# Substitutions in a minibinder against a STAS domain protein

The target was a STAS domain protein from Piscirickettsia salmonis. Its modelled binding site was a mostly helical surface of hydrophobic, polar and basic side chains.

Target sequence: MVMQQQCFDQAEHQAELAKSESTTGFALKGEISFKTVNGLWQQSLVLFADMSGEAGDDLQVDLAQVTLLDSAGLGLLVAWKKWAQARQLVVCYRAAPTSVKTLAVVNRVSLILAL

Starting minibinder, 74 residues: SLQTPLNNFQRAHRGMKVLLKEALAREAAILAAGSTPESERALKETRNTIELDELQIPGFGFIIEELKAAIAAQ

Co-folded model of the target and the binder:
């Protein structure tokens, strides 16, 4: 059974995806890892669905506040690229911390993610 | 070296296949149990998880093959 306890279900307190001030901008914050990527994916399907239907618009995802990202987190970033491609959208990652850029280079995904 | 990222992606790839299998089984169990507001939310979340896994698995497979090719070209 999936627990629906709201006060402690904020285990995603370690991670958040939120709209920014721009109409197509979002910010990713916190620990982006095996523990949090499914919750972030669920949130993104709601948040990204509110995008206008304008083809070719960029989804801007600011990474400046990412504090930790592991291989599952890299997988989330790749999954968002693939998800958007299927919908004629472009996801652009901005302001990635040096640690995230280094991880992407080591794992040979920097070109896919355009970091 | 390229072997470390290859090992990392291979491990993640195998783990995602297990997660997909488990999510598909969970979907089947929810459908068999009948409809409630809790089960409808769980079904939607499970189907969203399945979509994530189905996007990640071939993406990691592609990356794994690129890394293998790069190692072989050394």
């Amino acid at each position: 059974m999936v627990m629906q306890q709201q006060c402690f279900d904020q285990a995603e307190h370690q991670a958040e995806l939120a709209k920014s001030e721009s109409t197509t901008g979002f910010a990713l914050k916190g620990e982006i890892s095996f523990k949090t990527v499914n919750g972030l994916w669920q949130q993104s399907l709601v948040l990204f669905a509110d995008m206008s239907g304008e083809a070719g618009d960029d989804l801007q995802v600011d990474l400046a506040q990412v504090t930790l990202l592991d291989s599952a987190g890299l997988g989330l970033l790749v999954a968002w690229k693939k998800w958007a491609q299927a919908r004629q959208l472009v996801v652009c990652y901005r302001a990635a911390p040096t640690s995230v850029k280094t991880l992407a280079v080591v794992n040979r995904v920097s070109l896919i993610l355009a970091l | 070296s390229l072997q470390t990222p290859l090992n990392n992606f291979q491990r993640a790839h195998r783990g995602m296949k297990v997660l997909l299998k488990e999510a598909l089984a969970r979907e089947a169990a929810i459908l068999a149990a009948g409809s409630t507001p809790e089960s409808e939310r769980a079904l939607k979340e499970t189907r969203n998880t399945i979509e994530l896994d189905e996007l990640q698995i071939p993406g990691f497979g592609f990356i794994i093959e690129e890394l293998k090719a790069a190692i072989a070209a050394q």

All structures and effects on binding described here were computed rather than measured. Each candidate was compared with the parent, the best design up to that point. The starting design could not be placed reliably on the target.

## Binder helix 2 and the helix 1 face

When E51D was introduced, the predicted verdict for binding was impairment. This shortened an acidic side chain on binder helix 2, but neither design had a reliable pose, so contacts could not explain the loss.

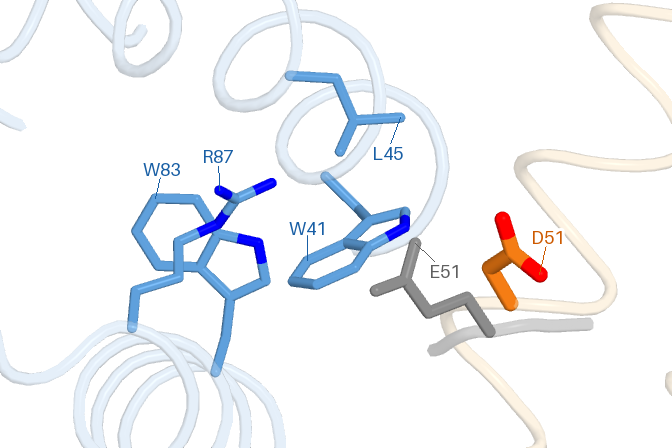
E51D, with the old side chain in gray, the new one in orange, and target W41, L45, W83 and R87 in blue. In every panel, a dashed line is a polar contact in that particular model; the text goes by what most predictions agree on, which may be fewer bonds.

As for L52F, the candidate was predicted to bind much like the parent. The pose remained uncertain with either side chain at this helix 2 position, and leucine stayed.

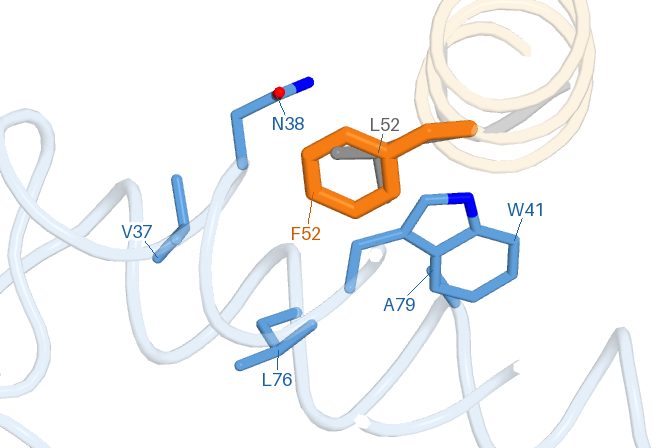
L52F with target V37, N38, W41, L76 and A79.

The next substitution was G15R, and modelled binding improved. The binder now took a defined pose, with R15 on helix 1 lying against target F34. Arginine's long side chain probably covered the ring as glycine could not, and may also have steadied the helix. This candidate became the parent.

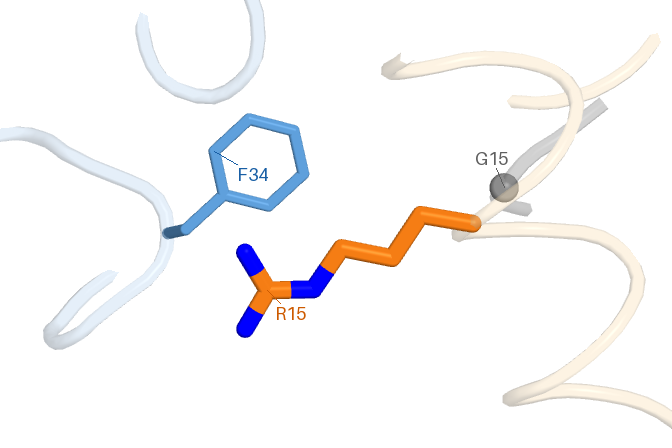
G15R with target F34.

After L55V, the predicted affinity was lower. On helix 2, L55 had rested against target W41, A79 and W83, whereas the valine candidate had no dependable pose. A shorter, β-branched side chain may have failed to reach this hydrophobic patch.

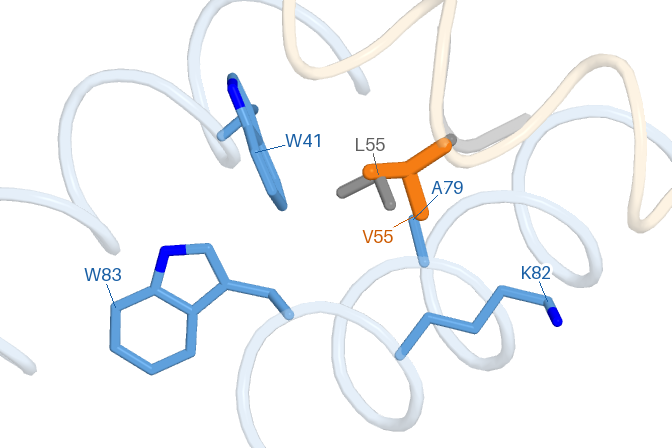
L55V, laid onto the earlier design's pose, with target W41, A79, K82 and W83.

For Q56E, computed binding was lower. Q56 on helix 2 had hydrogen-bonded to the backbone of target A72 and lain against target G75. With glutamate the pose became uncertain, perhaps because a negative charge was costly so close to the target backbone.

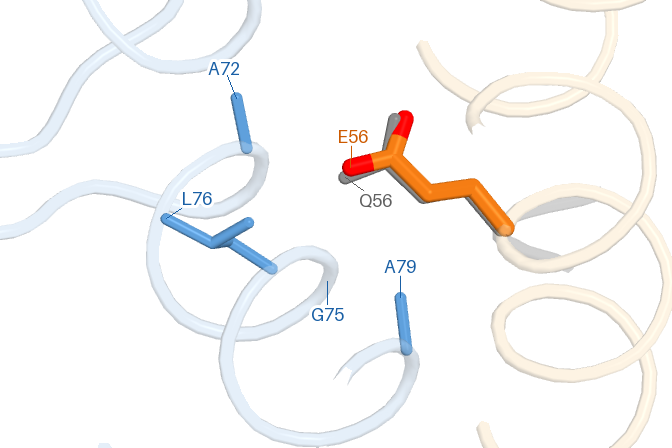
Q56E with target A72, G75, L76 and A79.

In the A12I candidate, predicted binding was about as strong as in the parent. This helix 1 position traded contact with target F34 for target S71, while binder Q56 lost its hydrogen bond to target A72. The extra bulk brought no net gain, and alanine stayed.

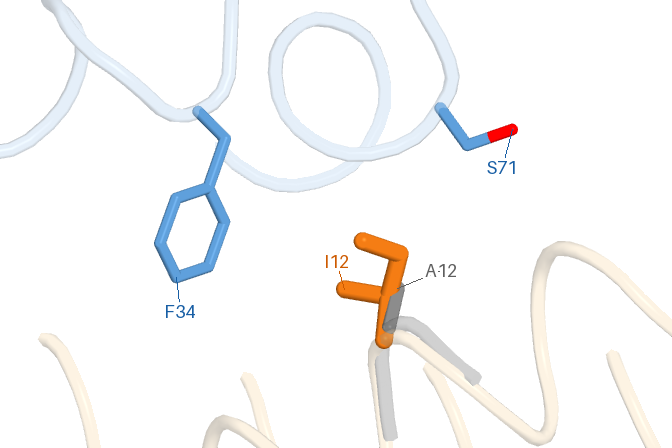
A12I with target F34 and S71.

## The middle and far end of binder helix 2

When F60Q was introduced, predicted binding was severely impaired. Binder F60 had lain over target G75, and the glutamine candidate could not be placed reliably. Glycine leaves a helix surface exposed, and this one seemed to prefer a nonpolar neighbour.

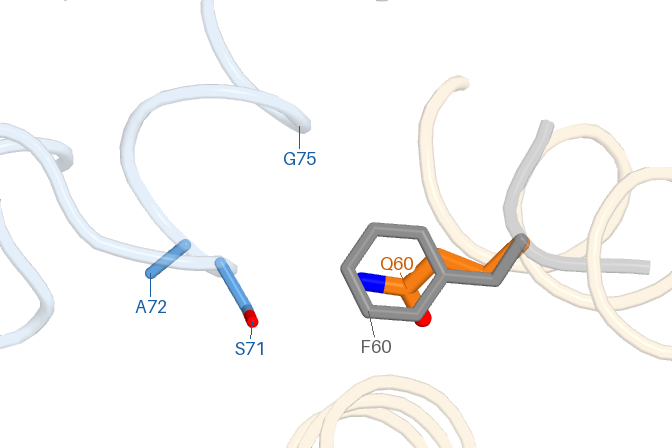
F60Q with target S71, A72 and G75.

With P58E, the binder was predicted to hold the target far more tightly. Proline had made no consistent contact, whereas glutamate formed a salt bridge with target K82. Binder L52 also gained contact with target N38, while binder F60 left target G75. Both the charge pairing and the removal of proline from a helix may have contributed. The substitution joined G15R in the parent.

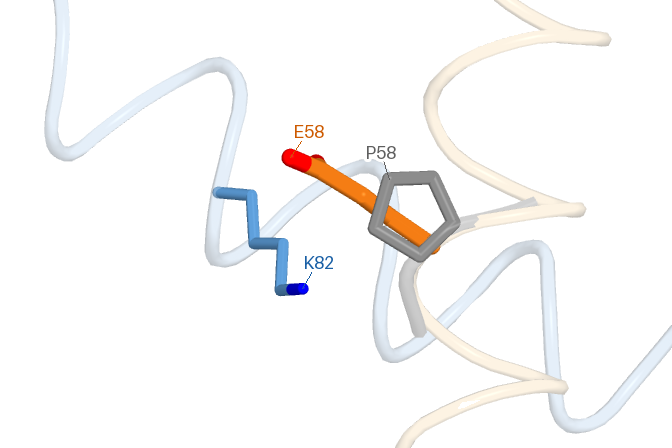
P58E with target K82.

Next came G59D, and modelled binding worsened sharply. Glycine had only grazed target V78. Aspartate pressed against target V78 and K82 and formed a salt bridge with the latter, while binder L52 lost target N38. The new charge pair apparently could not pay for crowding a carboxylate against a hydrophobic side chain.

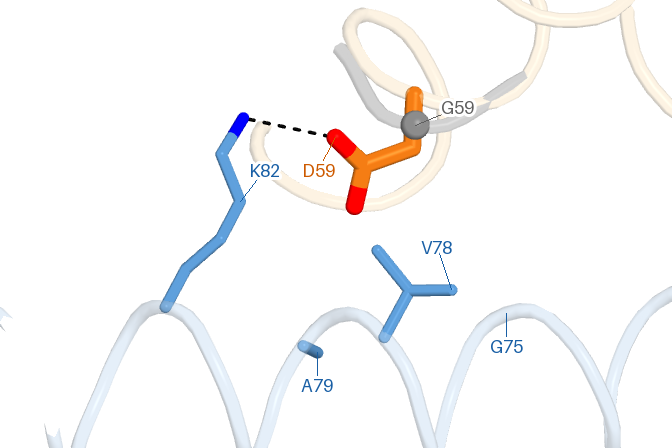
G59D with target G75, V78, A79 and K82.

After A70E, the predicted affinity was about the same. Glutamate turned a glancing contact with target R108 into a salt bridge, and binder F60 regained target G75. The bridge may have been too exposed to water to add much, and it was not carried forward.

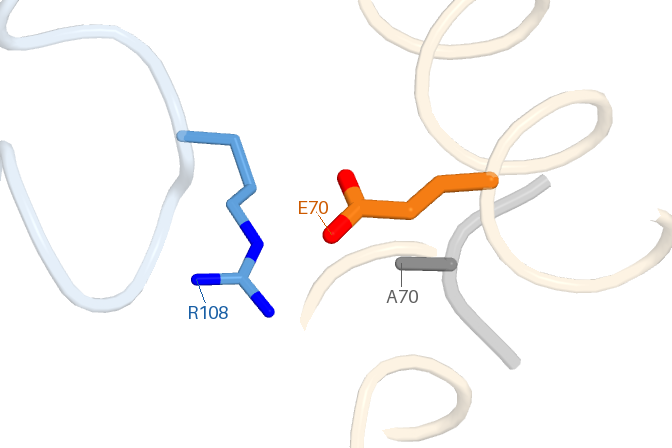
A70E with target R108.

## Around target N38, W41 and Q42

For L52F, now on the G15R+P58E parent, computed binding was far lower. Phenylalanine kept leucine's contacts with target V37, N38 and W41 and added target L76 and A79, while binder F60 regained target G75. However, binder R15 lost target F34, binder T49 lost its packing against target N38, and binder Q56 lost its hydrogen bond to target A72. The ring seemed to disturb the wider fit, a cost that may have been hidden in the poorly placed starting design.

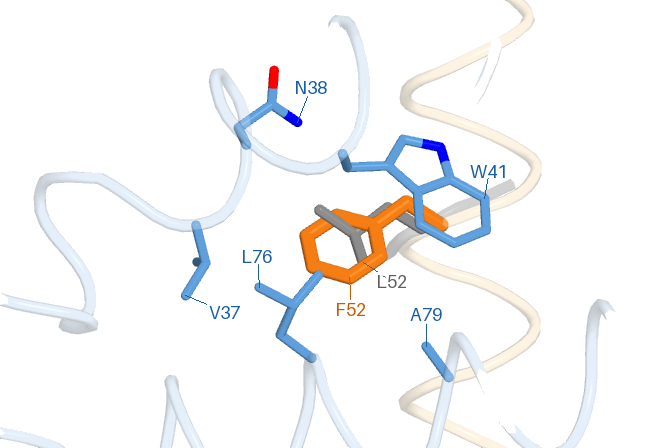
L52F with target V37, N38, W41, L76 and A79.

In the L52H candidate, predicted binding roughly matched the parent's. Histidine kept target V37 and W41 but lost N38, and binder L55 picked up target W83. The smaller ring appeared easier to accommodate than phenylalanine, but leucine was retained.

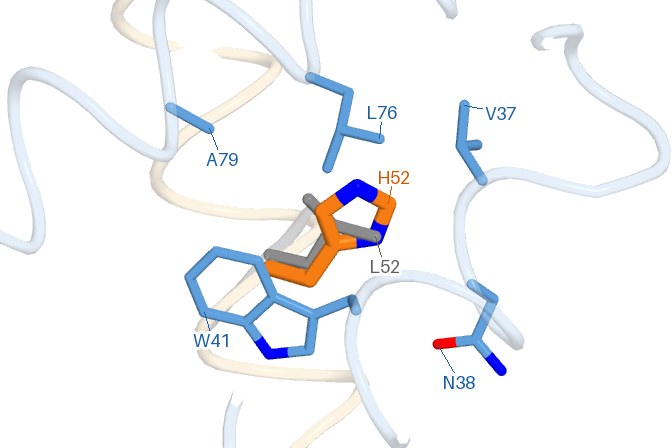
L52H with target V37, N38, W41, L76 and A79.

When E45Y was introduced, the predicted verdict was improvement. Glutamate on helix 2 had offered only a backbone hydrogen bond to target Q42. Tyrosine kept that bond, leaned against Q42 and hydrogen-bonded to target N38. Its ring and hydroxyl plausibly suited this pair of amides, and the candidate became the parent.

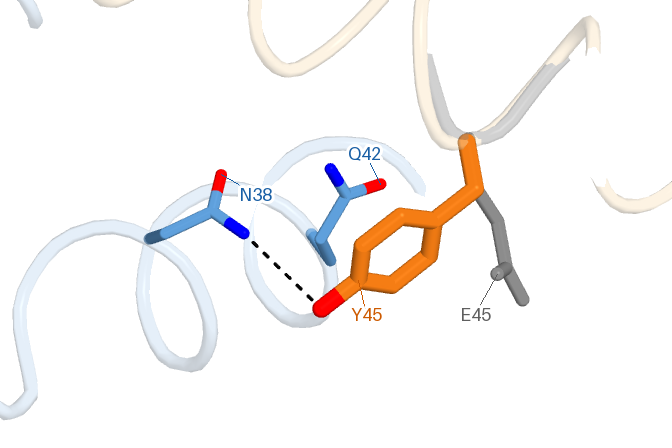
E45Y with target N38 and Q42.

## Target S71 to L76 and the amide patch

With F60M, the binder was expected to bind much like the parent. Phenylalanine had sat against target S71 and A72, whereas methionine only brushed them and target F34. Binder Q56 also lost a hydrogen bond to the backbone of target L76. An aromatic ring seemed unnecessary here, though F60 stayed.

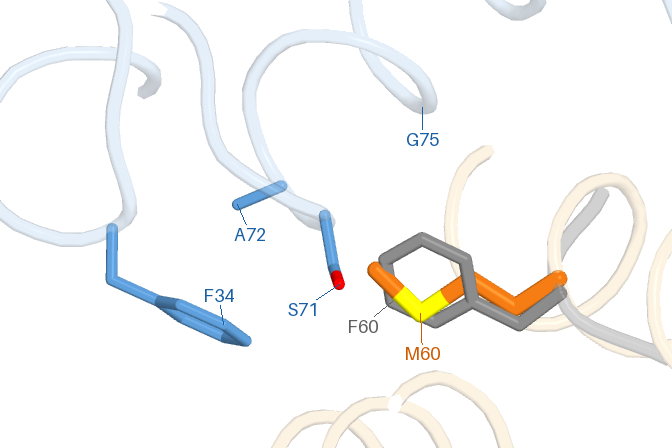
F60M with target F34, S71, A72 and G75.

The next substitution was Y45L, and modelled binding worsened. The backbone hydrogen bond to target Q42 survived, but the packing against Q42 and the bond to target N38 did not. Binder E58 also lost its packing against target K82. Hydrophobicity alone apparently could not replace tyrosine's reach and hydroxyl.

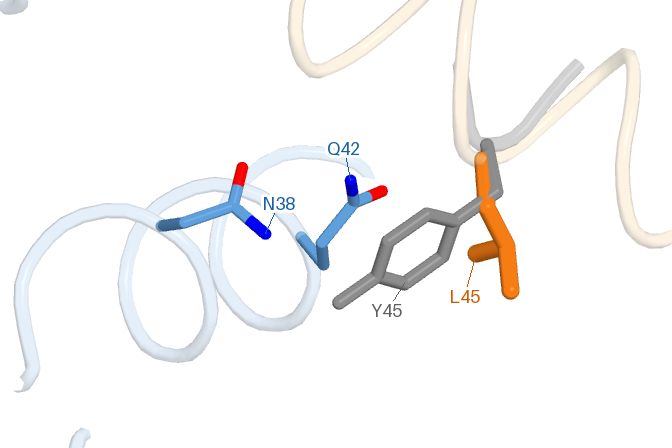
Y45L with target N38 and Q42.

After F9L, the predicted affinity was essentially unchanged. On helix 1, F9 had touched target S71, L74 and N107, and leucine kept only N107. Binder A12 and M16 lost target F34, and binder E51 lost its salt bridge to target R87. Binder F60 gained target L74 and G75, which may have compensated. F9 was retained.

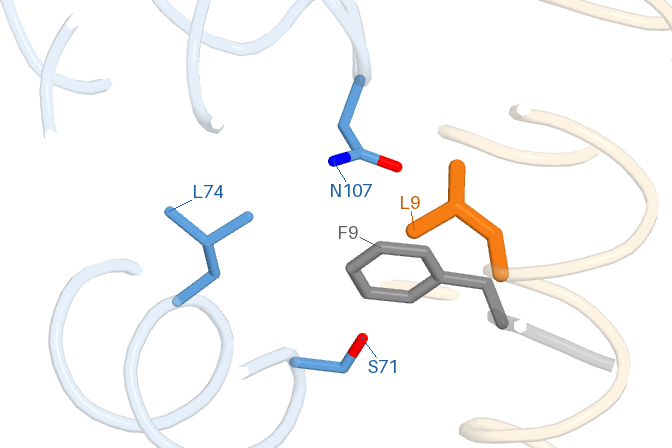
F9L with target S71, L74 and N107.

For Q56L, computed binding was steady. Leucine stayed against target G75 but gave up the hydrogen bonds to the backbone of target A72 and L76. This suggested that Q56E had suffered from its charge more than from lost bonds. Glutamine stayed.

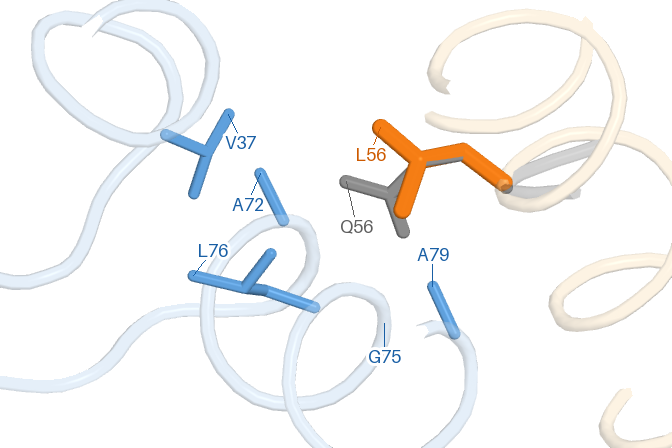
Q56L with target V37, A72, G75, L76 and A79.

In the F60V candidate, predicted binding was about as strong as in the parent. Valine only skimmed target S71 and G75, and binder M16 gained target A72. Binder Q56 lost its bond to target L76, and binder F62 and E66 lost target V109 and R108, respectively. As with methionine, and unlike glutamine, nonpolar character seemed to suffice. The substitution was not kept.

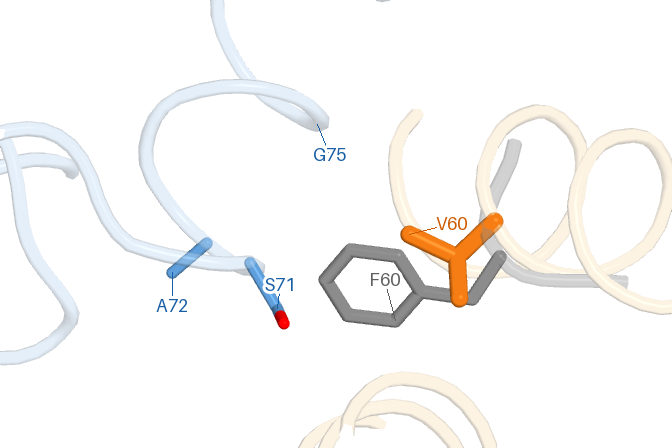
F60V with target S71, A72 and G75.

## The whole interface

The best design was G15R+E45Y+P58E. It had a confidently modelled interface and was predicted to bind far better than the start.

Final sequence: SLQTPLNNFQRAHRRMKVLLKEALAREAAILAAGSTPESERALKYTRNTIELDELQIEGFGFIIEELKAAIAAQ

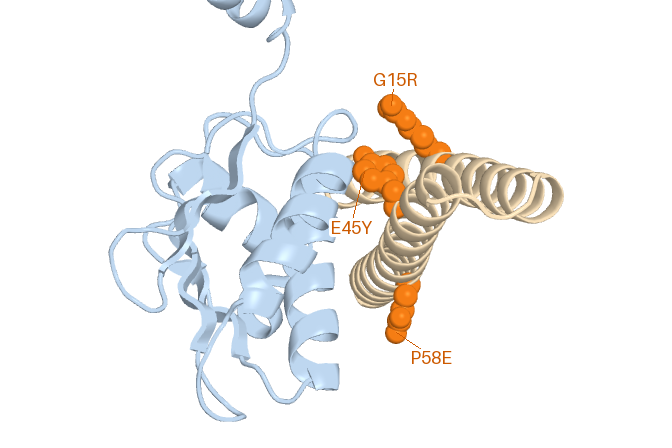
The final complex, with the target in pale blue, the binder in pale orange, and the side chains changed by G15R+E45Y+P58E as orange spheres.

The predictions favored a binder that engaged the target with two helices. On helix 1, arginine was preferred to glycine at position 15, where it joined A12, M16 and L19 around target F34. On helix 2, tyrosine at 45 met target N38 and Q42, supported by the polar binder residues N48 and T49. Leucines at 52 and 55 covered target W41, and glutamate at 58 paired with target K82.

Binder position 56 accepted uncharged glutamine or leucine, and position 60 accepted nonpolar side chains of several sizes. The predictions argued against acids at 56 and 59, proline at 58, glutamine at 60, phenylalanine at 52, and shorter side chains at 45, 51 and 55. They favored side chains that fitted without disturbing their neighbours, since extra contacts or salt bridges alone did not ensure a gain.